Engineer: The target is a transcriptional regulator from Sphingomonadaceae, or possibly one domain of it, and the binder is a 90-residue minibinder.

Target sequence: MVLHCQSDSALAQAIRKAGSQVAFGRIVGKRQSVIHDWLRKERPLPSELVFVVEAATGISRHDLRPDIYPRDVQNPPAEAANSDQSGAA

Starting binder: PSRAARVAFAELLGRLATENFASLIRVQGLDTEEARRLVRRLRESFGEGPAAAVEAMREAIAWSRRMVREGRPAFREFAESFERIAEVLQ

Folding the sequences together gives this model.
């Protein structure tokens, strides 16, 4: 139930990769109840956590926050995934 | 968690928030000299200690709130994020 009762959002996928809402909360420094609330209210992942979640789960920043990291809008990437939008810390 | 640990995590989040901020600026077509200077100042400030980072974030907050008033609501989240981070670093 817990892993598949929500929409198939990038946040939901990231939580499944982490194993549970509790495990995901440990990764992002939030209590499970906060993670539950994000899912229930279909809130996007807060932007400051995007790189942390991408690094821990492999779910792309482009899926987690497409409004901040669009894949392709008008200026196609040069060729490498690590162009201006890749965000390597 | 100790205060030192909370500060260290807030600095990490601040550095990452700065990169997200730079990306949103580009996406919104606001990559002006003013915006580039602001981002550069933010990036540099984290190596100069918490007081410098707080000051740079205050500038970013003010700029972001102006962007919201000018019809770019996506910057509200960034003003709020920098406020939270600056509060920990103070």
């Amino acid at each position: 139930m817990v892993l598949h009762c929500q929409s198939d959002s990038a946040l939901a996928q990231a939580i499944r990769k982490a194993g549970s809402q509790v495990a995901f909360g440990r990764i992002v420094g939030k209590r499970q109840s906060v993670i539950h609330d994000w899912l229930r209210k279909e809130r996007p992942l807060p932007s400051e956590l995007v790189f942390v979640v991408e690094a821990a789960t492999g779910i792309s920043r482009h899926d987690l926050r497409p409004d901040i990291y669009p894949r392709d809008v008008q200026n196609p990437p040069a060729e490498a995934a690590n162009s201006d939008q890749s965000g390597a810390a | 968690p100790s205060r030192a640990a909370r500060v260290a995590f807030a600095e990490l989040l601040g550095r990452l928030a700065t990169e997200n901020f730079a990306s949103l600026i580009r996406v919104q077509g606001l990559d002006t000299e003013e915006a580039r200077r602001l981002v550069r100042r933010l990036r540099e400030s984290f190596g100069e200690g918490p007081a410098a980072a707080v000051e740079a974030m205050r500038e970013a907050i003010a700029w972001s709130r102006r962007m919201v008033r000018e019809g770019r609501p996506a910057f509200r989240e960034f003003a709020e994020s920098f406020e939270r981070i600056a509060e920990v670093l103070q």

Where do they meet?

Analyst: The site combines a helical stretch of the target, including S47, E48 and F51, with a loop carrying R65, D67, I68, Y69 and P70. The binder faces it with helices 1 and 4. All structures and effects here come from comparing computer predictions, not from measurements. Each variant is compared with the parent, the best design up to that point.

Engineer: Does the E77Q variant still hold onto the target as well as the starting binder?

Analyst: No, it is predicted to hold on far less well. E77, on binder helix 4, hydrogen-bonds to the backbone and side chain of target S47 and forms a salt bridge with R65, despite lying near the target's acidic E48. With glutamine, the binder has no reliable placement. The shape is similar but the charge is gone, which suggests the salt bridge matters.

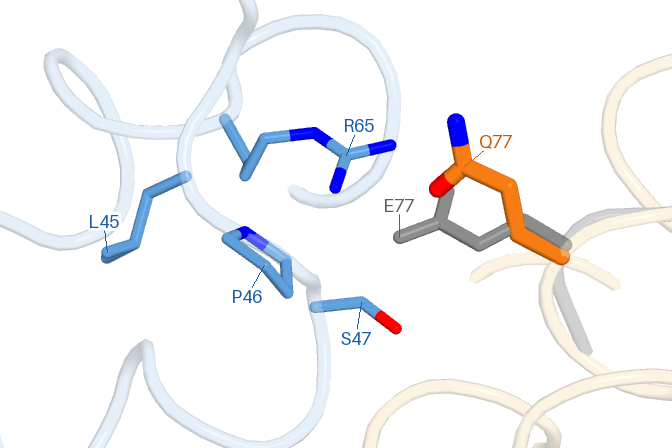
E77Q overlaid on the parent's pose, with the old side chain gray, the new one orange and target L45, P46, S47 and R65 blue. Each close-up shows one of several predicted models, with close polar atoms joined by dashes; the discussion ignores those that don't recur across predictions.

Engineer: Would the F78Y variant bind more weakly than the parent, or more strongly?

Analyst: Far more weakly, by prediction. F78 on binder helix 4 rests against target S47 and I68, and tyrosine leaves the docking uncertain. Its added hydroxyl may lack room or a partner there.

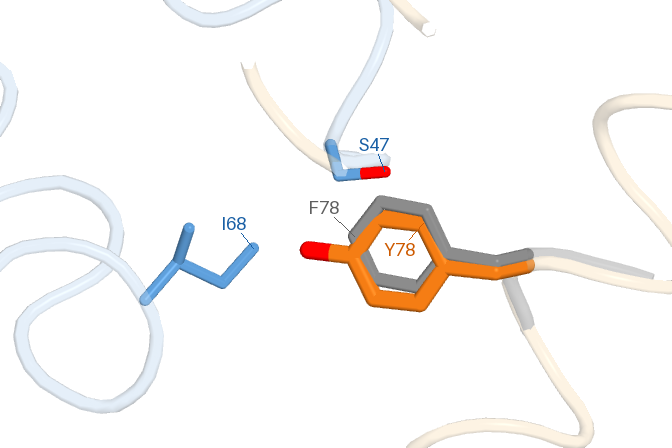
F78Y overlaid on the parent's pose, beside target S47 and I68.

Engineer: Does L24R make the binder less effective?

Analyst: Yes, much less effective in the model. L24 on binder helix 1 only grazes target D67 and I68. Arginine could in principle pair with that aspartate, yet no convincing complex emerges. Such light contacts don't explain so large a loss.

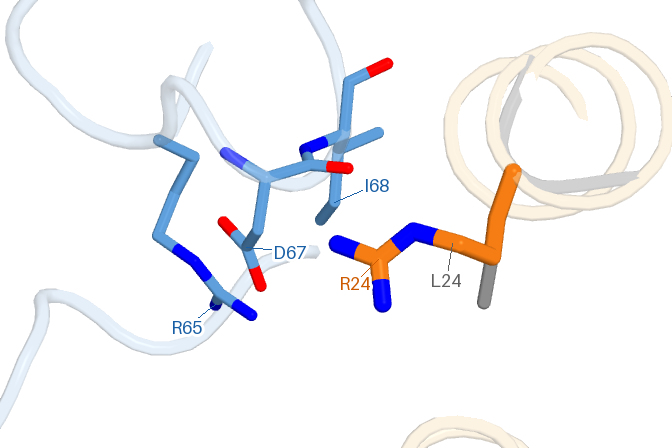
L24R superimposed on the parent's pose, near target R65, D67 and I68.

Engineer: Assess whether V27I damages binding.

Analyst: It does; predicted binding suffers badly. V27 on binder helix 1 sits against target P70, and with isoleucine the binder finds no dependable position. The side chain grows by just a carbon, so the fit may be tight.

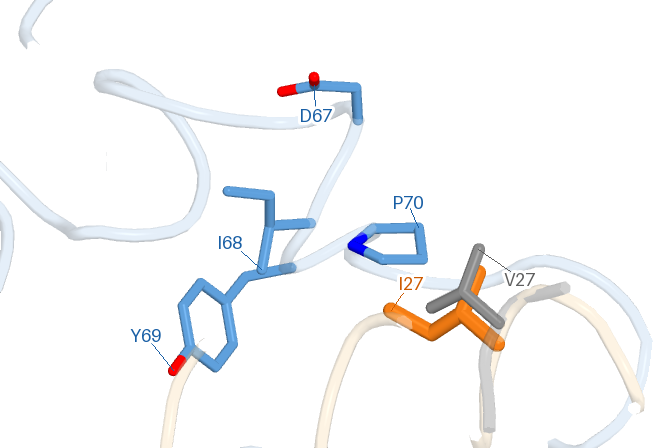
V27I on the parent's pose, with target D67, I68, Y69 and P70.

Engineer: Characterise the outcome of F9Y+F78Y.

Analyst: Severely impaired binding, as modelled. F9 on binder helix 1 brushes target V28, while binder F78 lies on target S47 and I68. With both rings hydroxylated, the arrangement of the complex is unresolved. F78Y does that alone, so F9Y's effect can't be read.

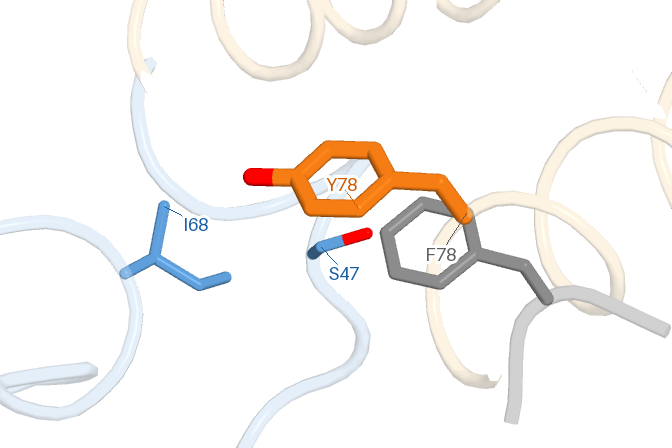
F78Y beside target S47 and I68.

Engineer: Does the L16N variant hold on as well as before?

Analyst: Yes, and far better, the prediction says. Position 16 on binder helix 1 leans on target F51 as either leucine or asparagine, and binder L13 now reaches target E48. A smaller, polar side chain may let the helix settle better beside that charged residue, though the contacts hardly account for the size of the gain. This variant becomes the parent.

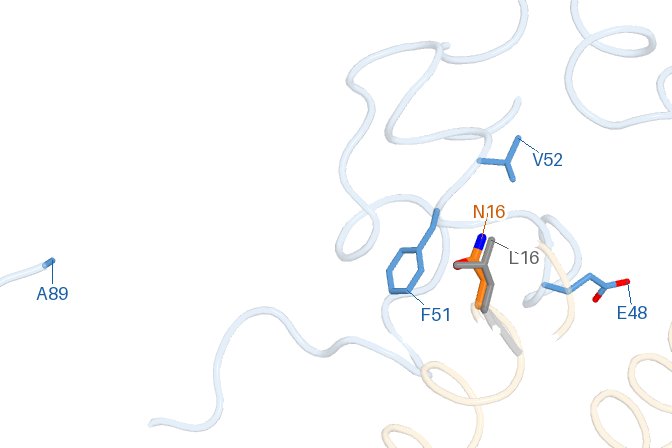
L16N among target E48, F51, V52 and A89.

Engineer: Would A17G+L24Q bind more weakly than this parent, or more strongly?

Analyst: Much weaker binding is expected. On binder helix 1, A17 lightly meets target E48, and L24 skims target D67 and I68. The variant can't be placed with confidence. Glycine may loosen the helix and glutamine may suit the isoleucine poorly, but their effects aren't separated.

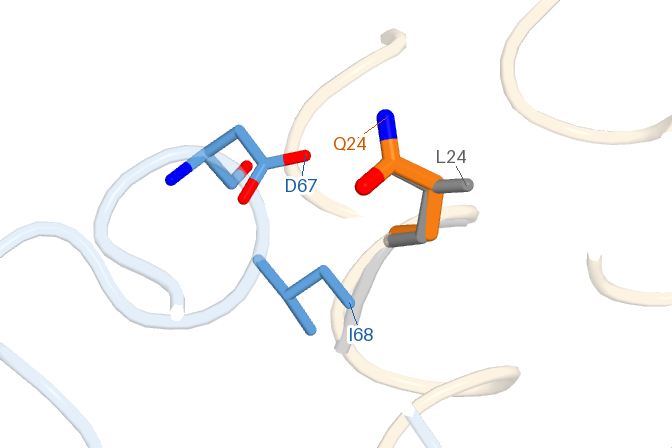
L24Q overlaid on the parent's pose, by target D67 and I68.

Engineer: Does N20F+I85R render the binder less effective?

Analyst: Yes, far less, as computed. N20 on binder helix 1 hydrogen-bonds to the target's S47 backbone and to Y69. Phenylalanine lies against target S47 and I68 and keeps the backbone bond to Y69, but its side chain can't hydrogen-bond. On binder helix 4, I85 has no steady contact, whereas R85 meets target E48.

The interface shifts too: binder L13 leaves target E48, binder F78 leaves target I68, and binder E77 nears the like-charged target D67. The lost hydrogen bonds are a plausible cause, though either substitution could be responsible.

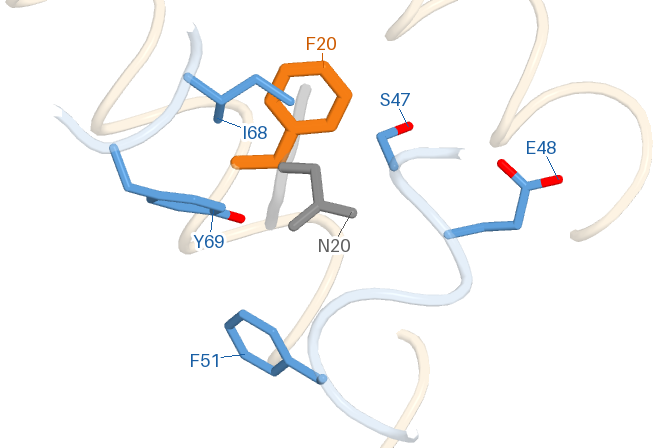
N20F with target S47, E48, F51, I68 and Y69.

Engineer: Assess whether E55K damages binding.

Analyst: It doesn't; predicted binding is stable. Position 55 on binder helix 3 makes no lasting target contact with either charge, which probably explains the tolerance. The parent is kept.

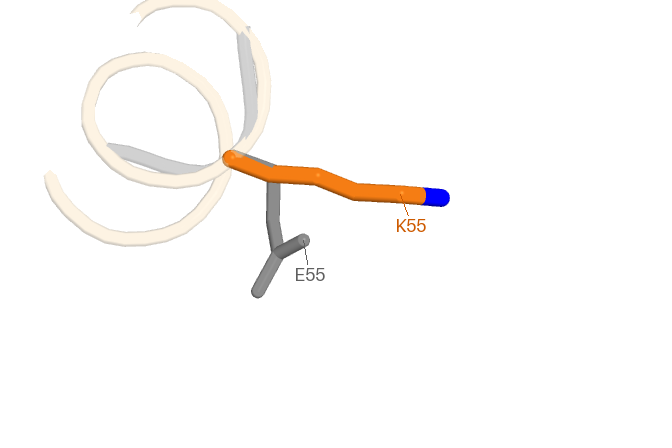
E55K with the parent laid onto the variant's pose and no target residue close enough to draw.

Engineer: Characterise the outcome of N20S+S23N.

Analyst: Improved binding, by prediction. Both sit on binder helix 1 and preserve their contacts. S20 still hydrogen-bonds to the target's S47 backbone and Y69, and N23, like the serine before it, bonds to the target's I68 backbone and rests on Y69. Binder A17 now presses against target E48. A shorter residue at 20 and a longer one at 23 may seat the helix better, but the credit belongs to the pair. Both join L16N in the parent.

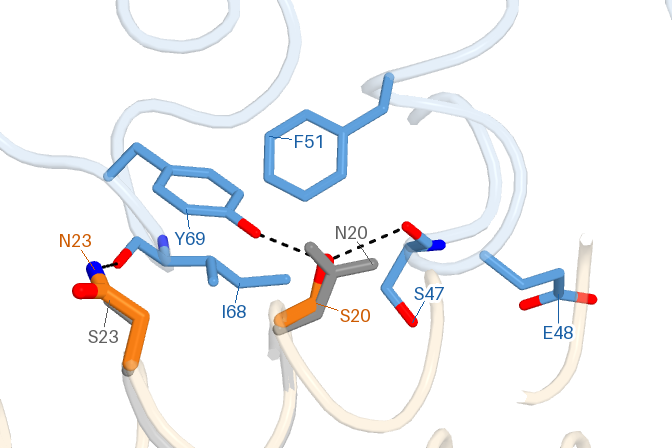
N20S+S23N facing target S47, E48, F51, I68 and Y69.

Engineer: Does the S20P variant still hold on as well?

Analyst: No, it is expected to hold on less well. Proline touches target S47, I68 and Y69 but makes none of serine's hydrogen bonds. Along the helix, binder F9, L13 and N16 lose target V28, L49 and F51 respectively, and N16 meets target E48 instead. Proline has neither a hydroxyl nor a backbone NH, so it probably costs both polar bonding and helix shape.

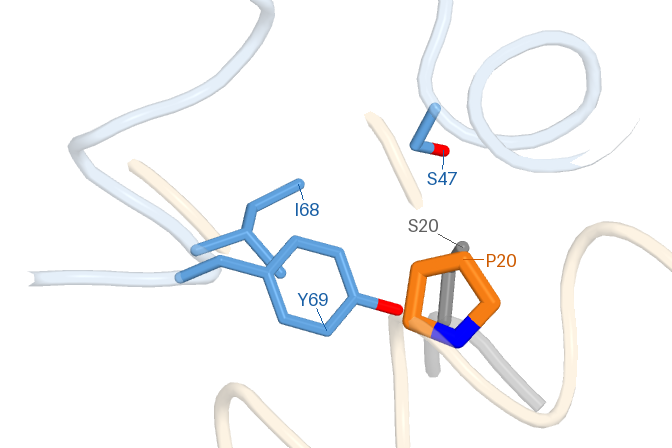
S20P next to target S47, I68 and Y69.

Engineer: Would A5E+S20Q bind more weakly or more strongly?

Analyst: More weakly, in the model. Position 5 on binder helix 1 has no steady contact before or after. Binder Q20 spreads over target S47, F51, I68 and Y69 and still hydrogen-bonds to Y69, but loses the bond to the S47 backbone and its own backbone bond to Y69. Glutamine may be too long for that geometry, although A5E could contribute.

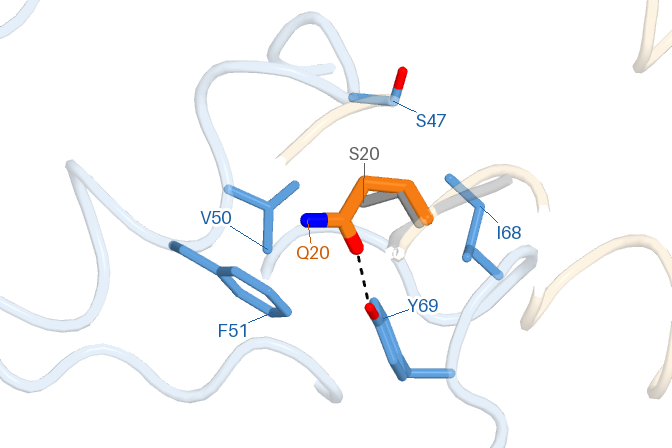
S20Q amid target S47, V50, F51, I68 and Y69.

Engineer: Does F9V make the binder less effective?

Analyst: No, it is predicted to be about equally effective. Valine on binder helix 1 gives up the ring's contact with target V28. Binder L13 also loses target L49, while binder N16 gains target E48. This hydrophobic contact seems dispensable, but with no gain, the parent stays.

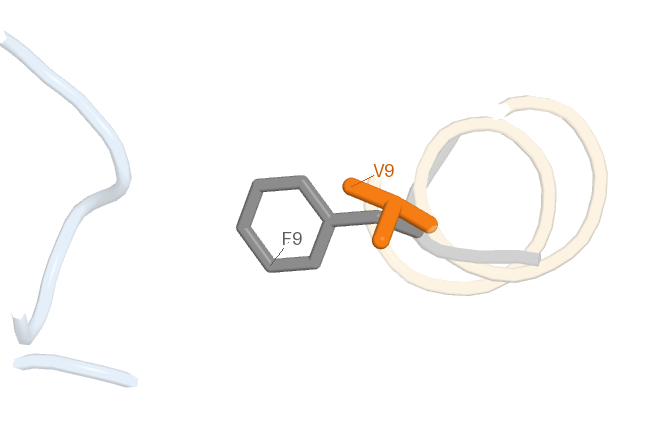
F9V with the parent laid onto the variant's pose and no target residue near enough to show.

Engineer: Assess whether A17E damages binding.

Analyst: It doesn't; computed binding holds steady. Binder A17 simply abuts target E48. Glutamate adds hydrogen bonds to target S47 and the E48 backbone, but brings like charges together. Binder S81 also loses its bond to target E48, and binder S20 its snug fit on target S47. Gains and costs may cancel, and A17 is retained.

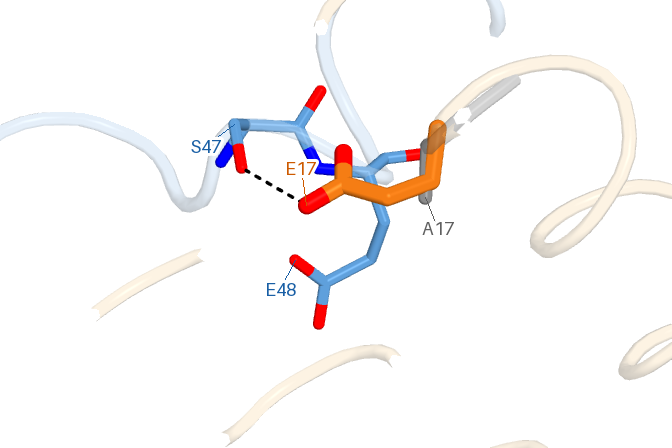
A17E against target S47 and E48.

Engineer: Characterise the outcome of R84D.

Analyst: Essentially unchanged binding, as predicted. R84 on binder helix 4 forms a salt bridge with target E48 but also lies near the target's positive K30. Aspartate has no stable contact, and binder N16 picks up target E48. Perhaps repulsion already offsets the bridge, so little is lost. The substitution isn't adopted.

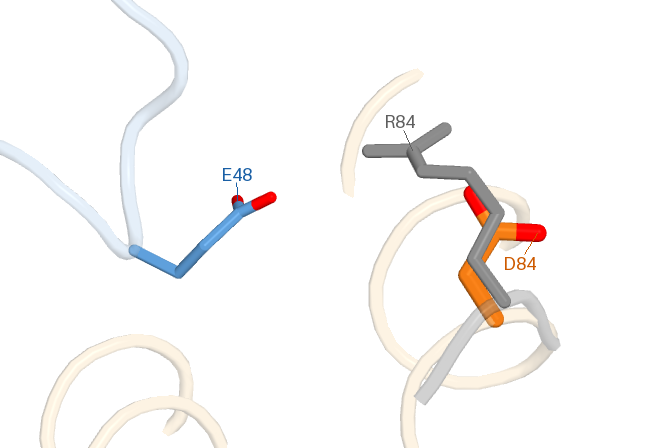
R84D with target E48.

Engineer: Does the L12E variant hold on as well as the parent?

Analyst: Yes, about as well, the model suggests. Either residue at this spot on binder helix 1 only just reaches target V52, and binder N16 again gains target E48. The position is probably exposed enough to accept a charge. The parent is unchanged.

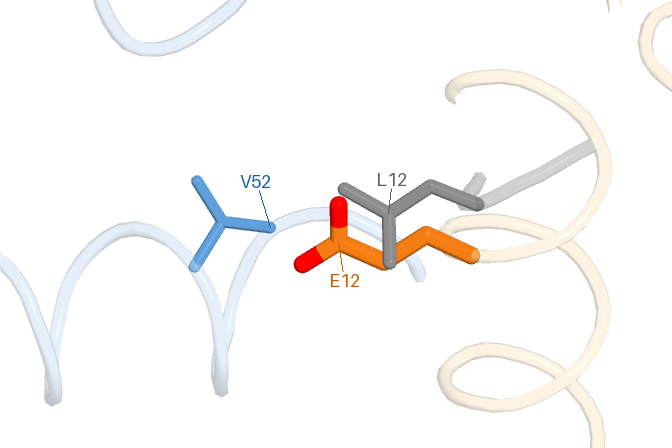
L12E near target V52.

Engineer: Would A17L bind more weakly or more strongly?

Analyst: Probably neither; the predictions are roughly equal. Leucine keeps alanine's contact with target E48 and extends to S47. Together with A17E, this suggests that binder position 17 has room for larger side chains but gains little from them. Alanine stays.

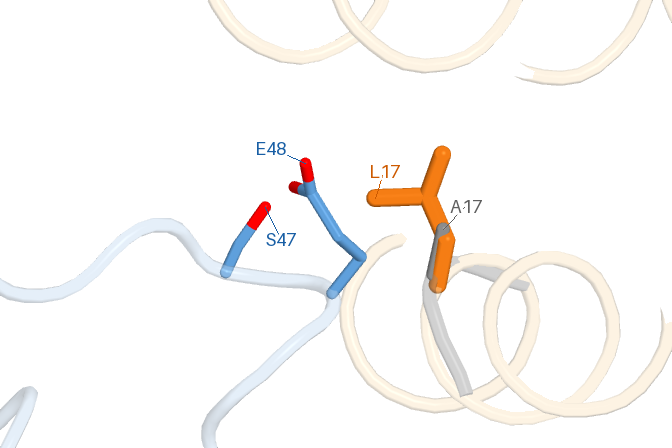
A17L alongside target S47 and E48.

Engineer: Does F78Q render the binder less effective?

Analyst: No, it is modelled as similarly effective. Glutamine trades the ring's packing against target S47 and I68 for a hydrogen bond to S47, and binder S81 bonds to that serine too. Polar contacts may compensate, so the ring isn't essential in this parent. The earlier tyrosine result could reflect its rigid bulk, or the different parent. F78 is kept.

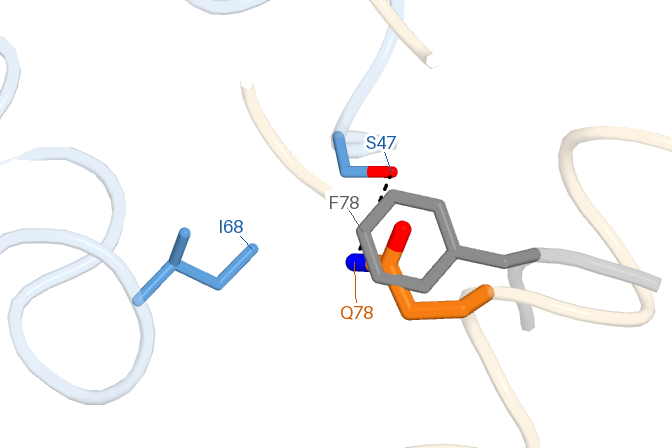
F78Q by target S47 and I68.

Engineer: Assess whether N23D+F78L damages binding.

Analyst: It does; predicted binding drops sharply. Binder D23 stays against target Y69 but loses the hydrogen bond to the I68 backbone, and binder L78 scarcely reaches target S47 and I68. Binder S20 loses its packing with target S47 and its backbone bond to Y69, although binder S81 gains contacts with target S47 and E48.

Aspartate's side chain can't donate to a backbone carbonyl as serine and asparagine can, and leucine offers neither the ring's reach nor glutamine's polarity. Either could explain the drop, and neither is carried forward.

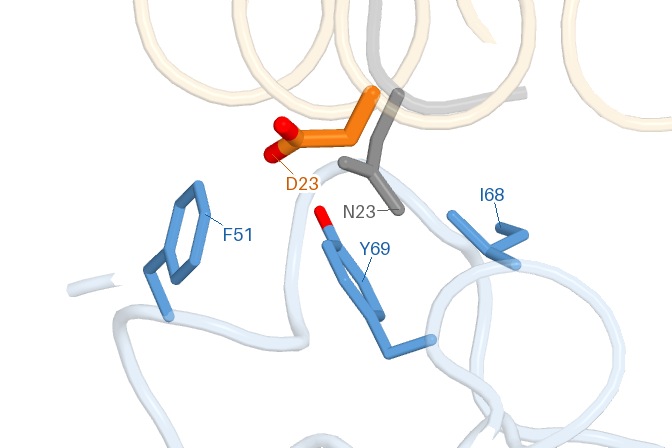
N23D with target F51, I68 and Y69.

Engineer: Which design comes out best overall?

Analyst: The one carrying L16N+N20S+S23N. It is predicted to bind far better than the start, with a confidently modelled interface.

Final binder: PSRAARVAFAELLGRNATESFANLIRVQGLDTEEARRLVRRLRESFGEGPAAAVEAMREAIAWSRRMVREGRPAFREFAESFERIAEVLQ

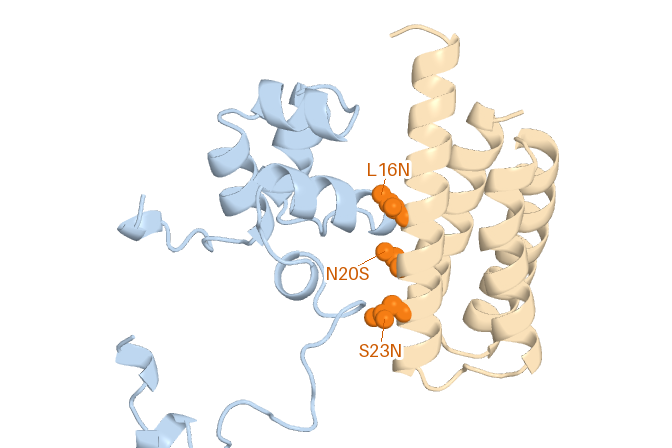
The whole final complex, with the target pale blue, the binder pale orange and the side chains of L16N+N20S+S23N as orange spheres.

Engineer: What does this target want from a binder?

Analyst: The predictions favor compact polar side chains on binder helix 1 that hydrogen-bond to the target's backbone. Serine at 20 serves target S47 and Y69, paired with asparagine at 23 for target I68. At 16, beside target F51, asparagine does far better than leucine. On helix 4, they favor glutamate at 77 for target S47 and R65, and phenylalanine or glutamine at 78.

They disfavor proline at binder position 20 and, at least in the starting binder, E77Q, F78Y, L24R and V27I. Bulky residues at 20, and the pairs A17G+L24Q and N23D+F78L, also look risky, though that evidence comes only from double substitutions. Binder positions 9, 12, 17, 55 and 84 each tolerate some change without benefit. Extra contacts alone don't raise predicted binding, and the favored designs keep their hydrogen bonds to the target's S47 and I68 backbones.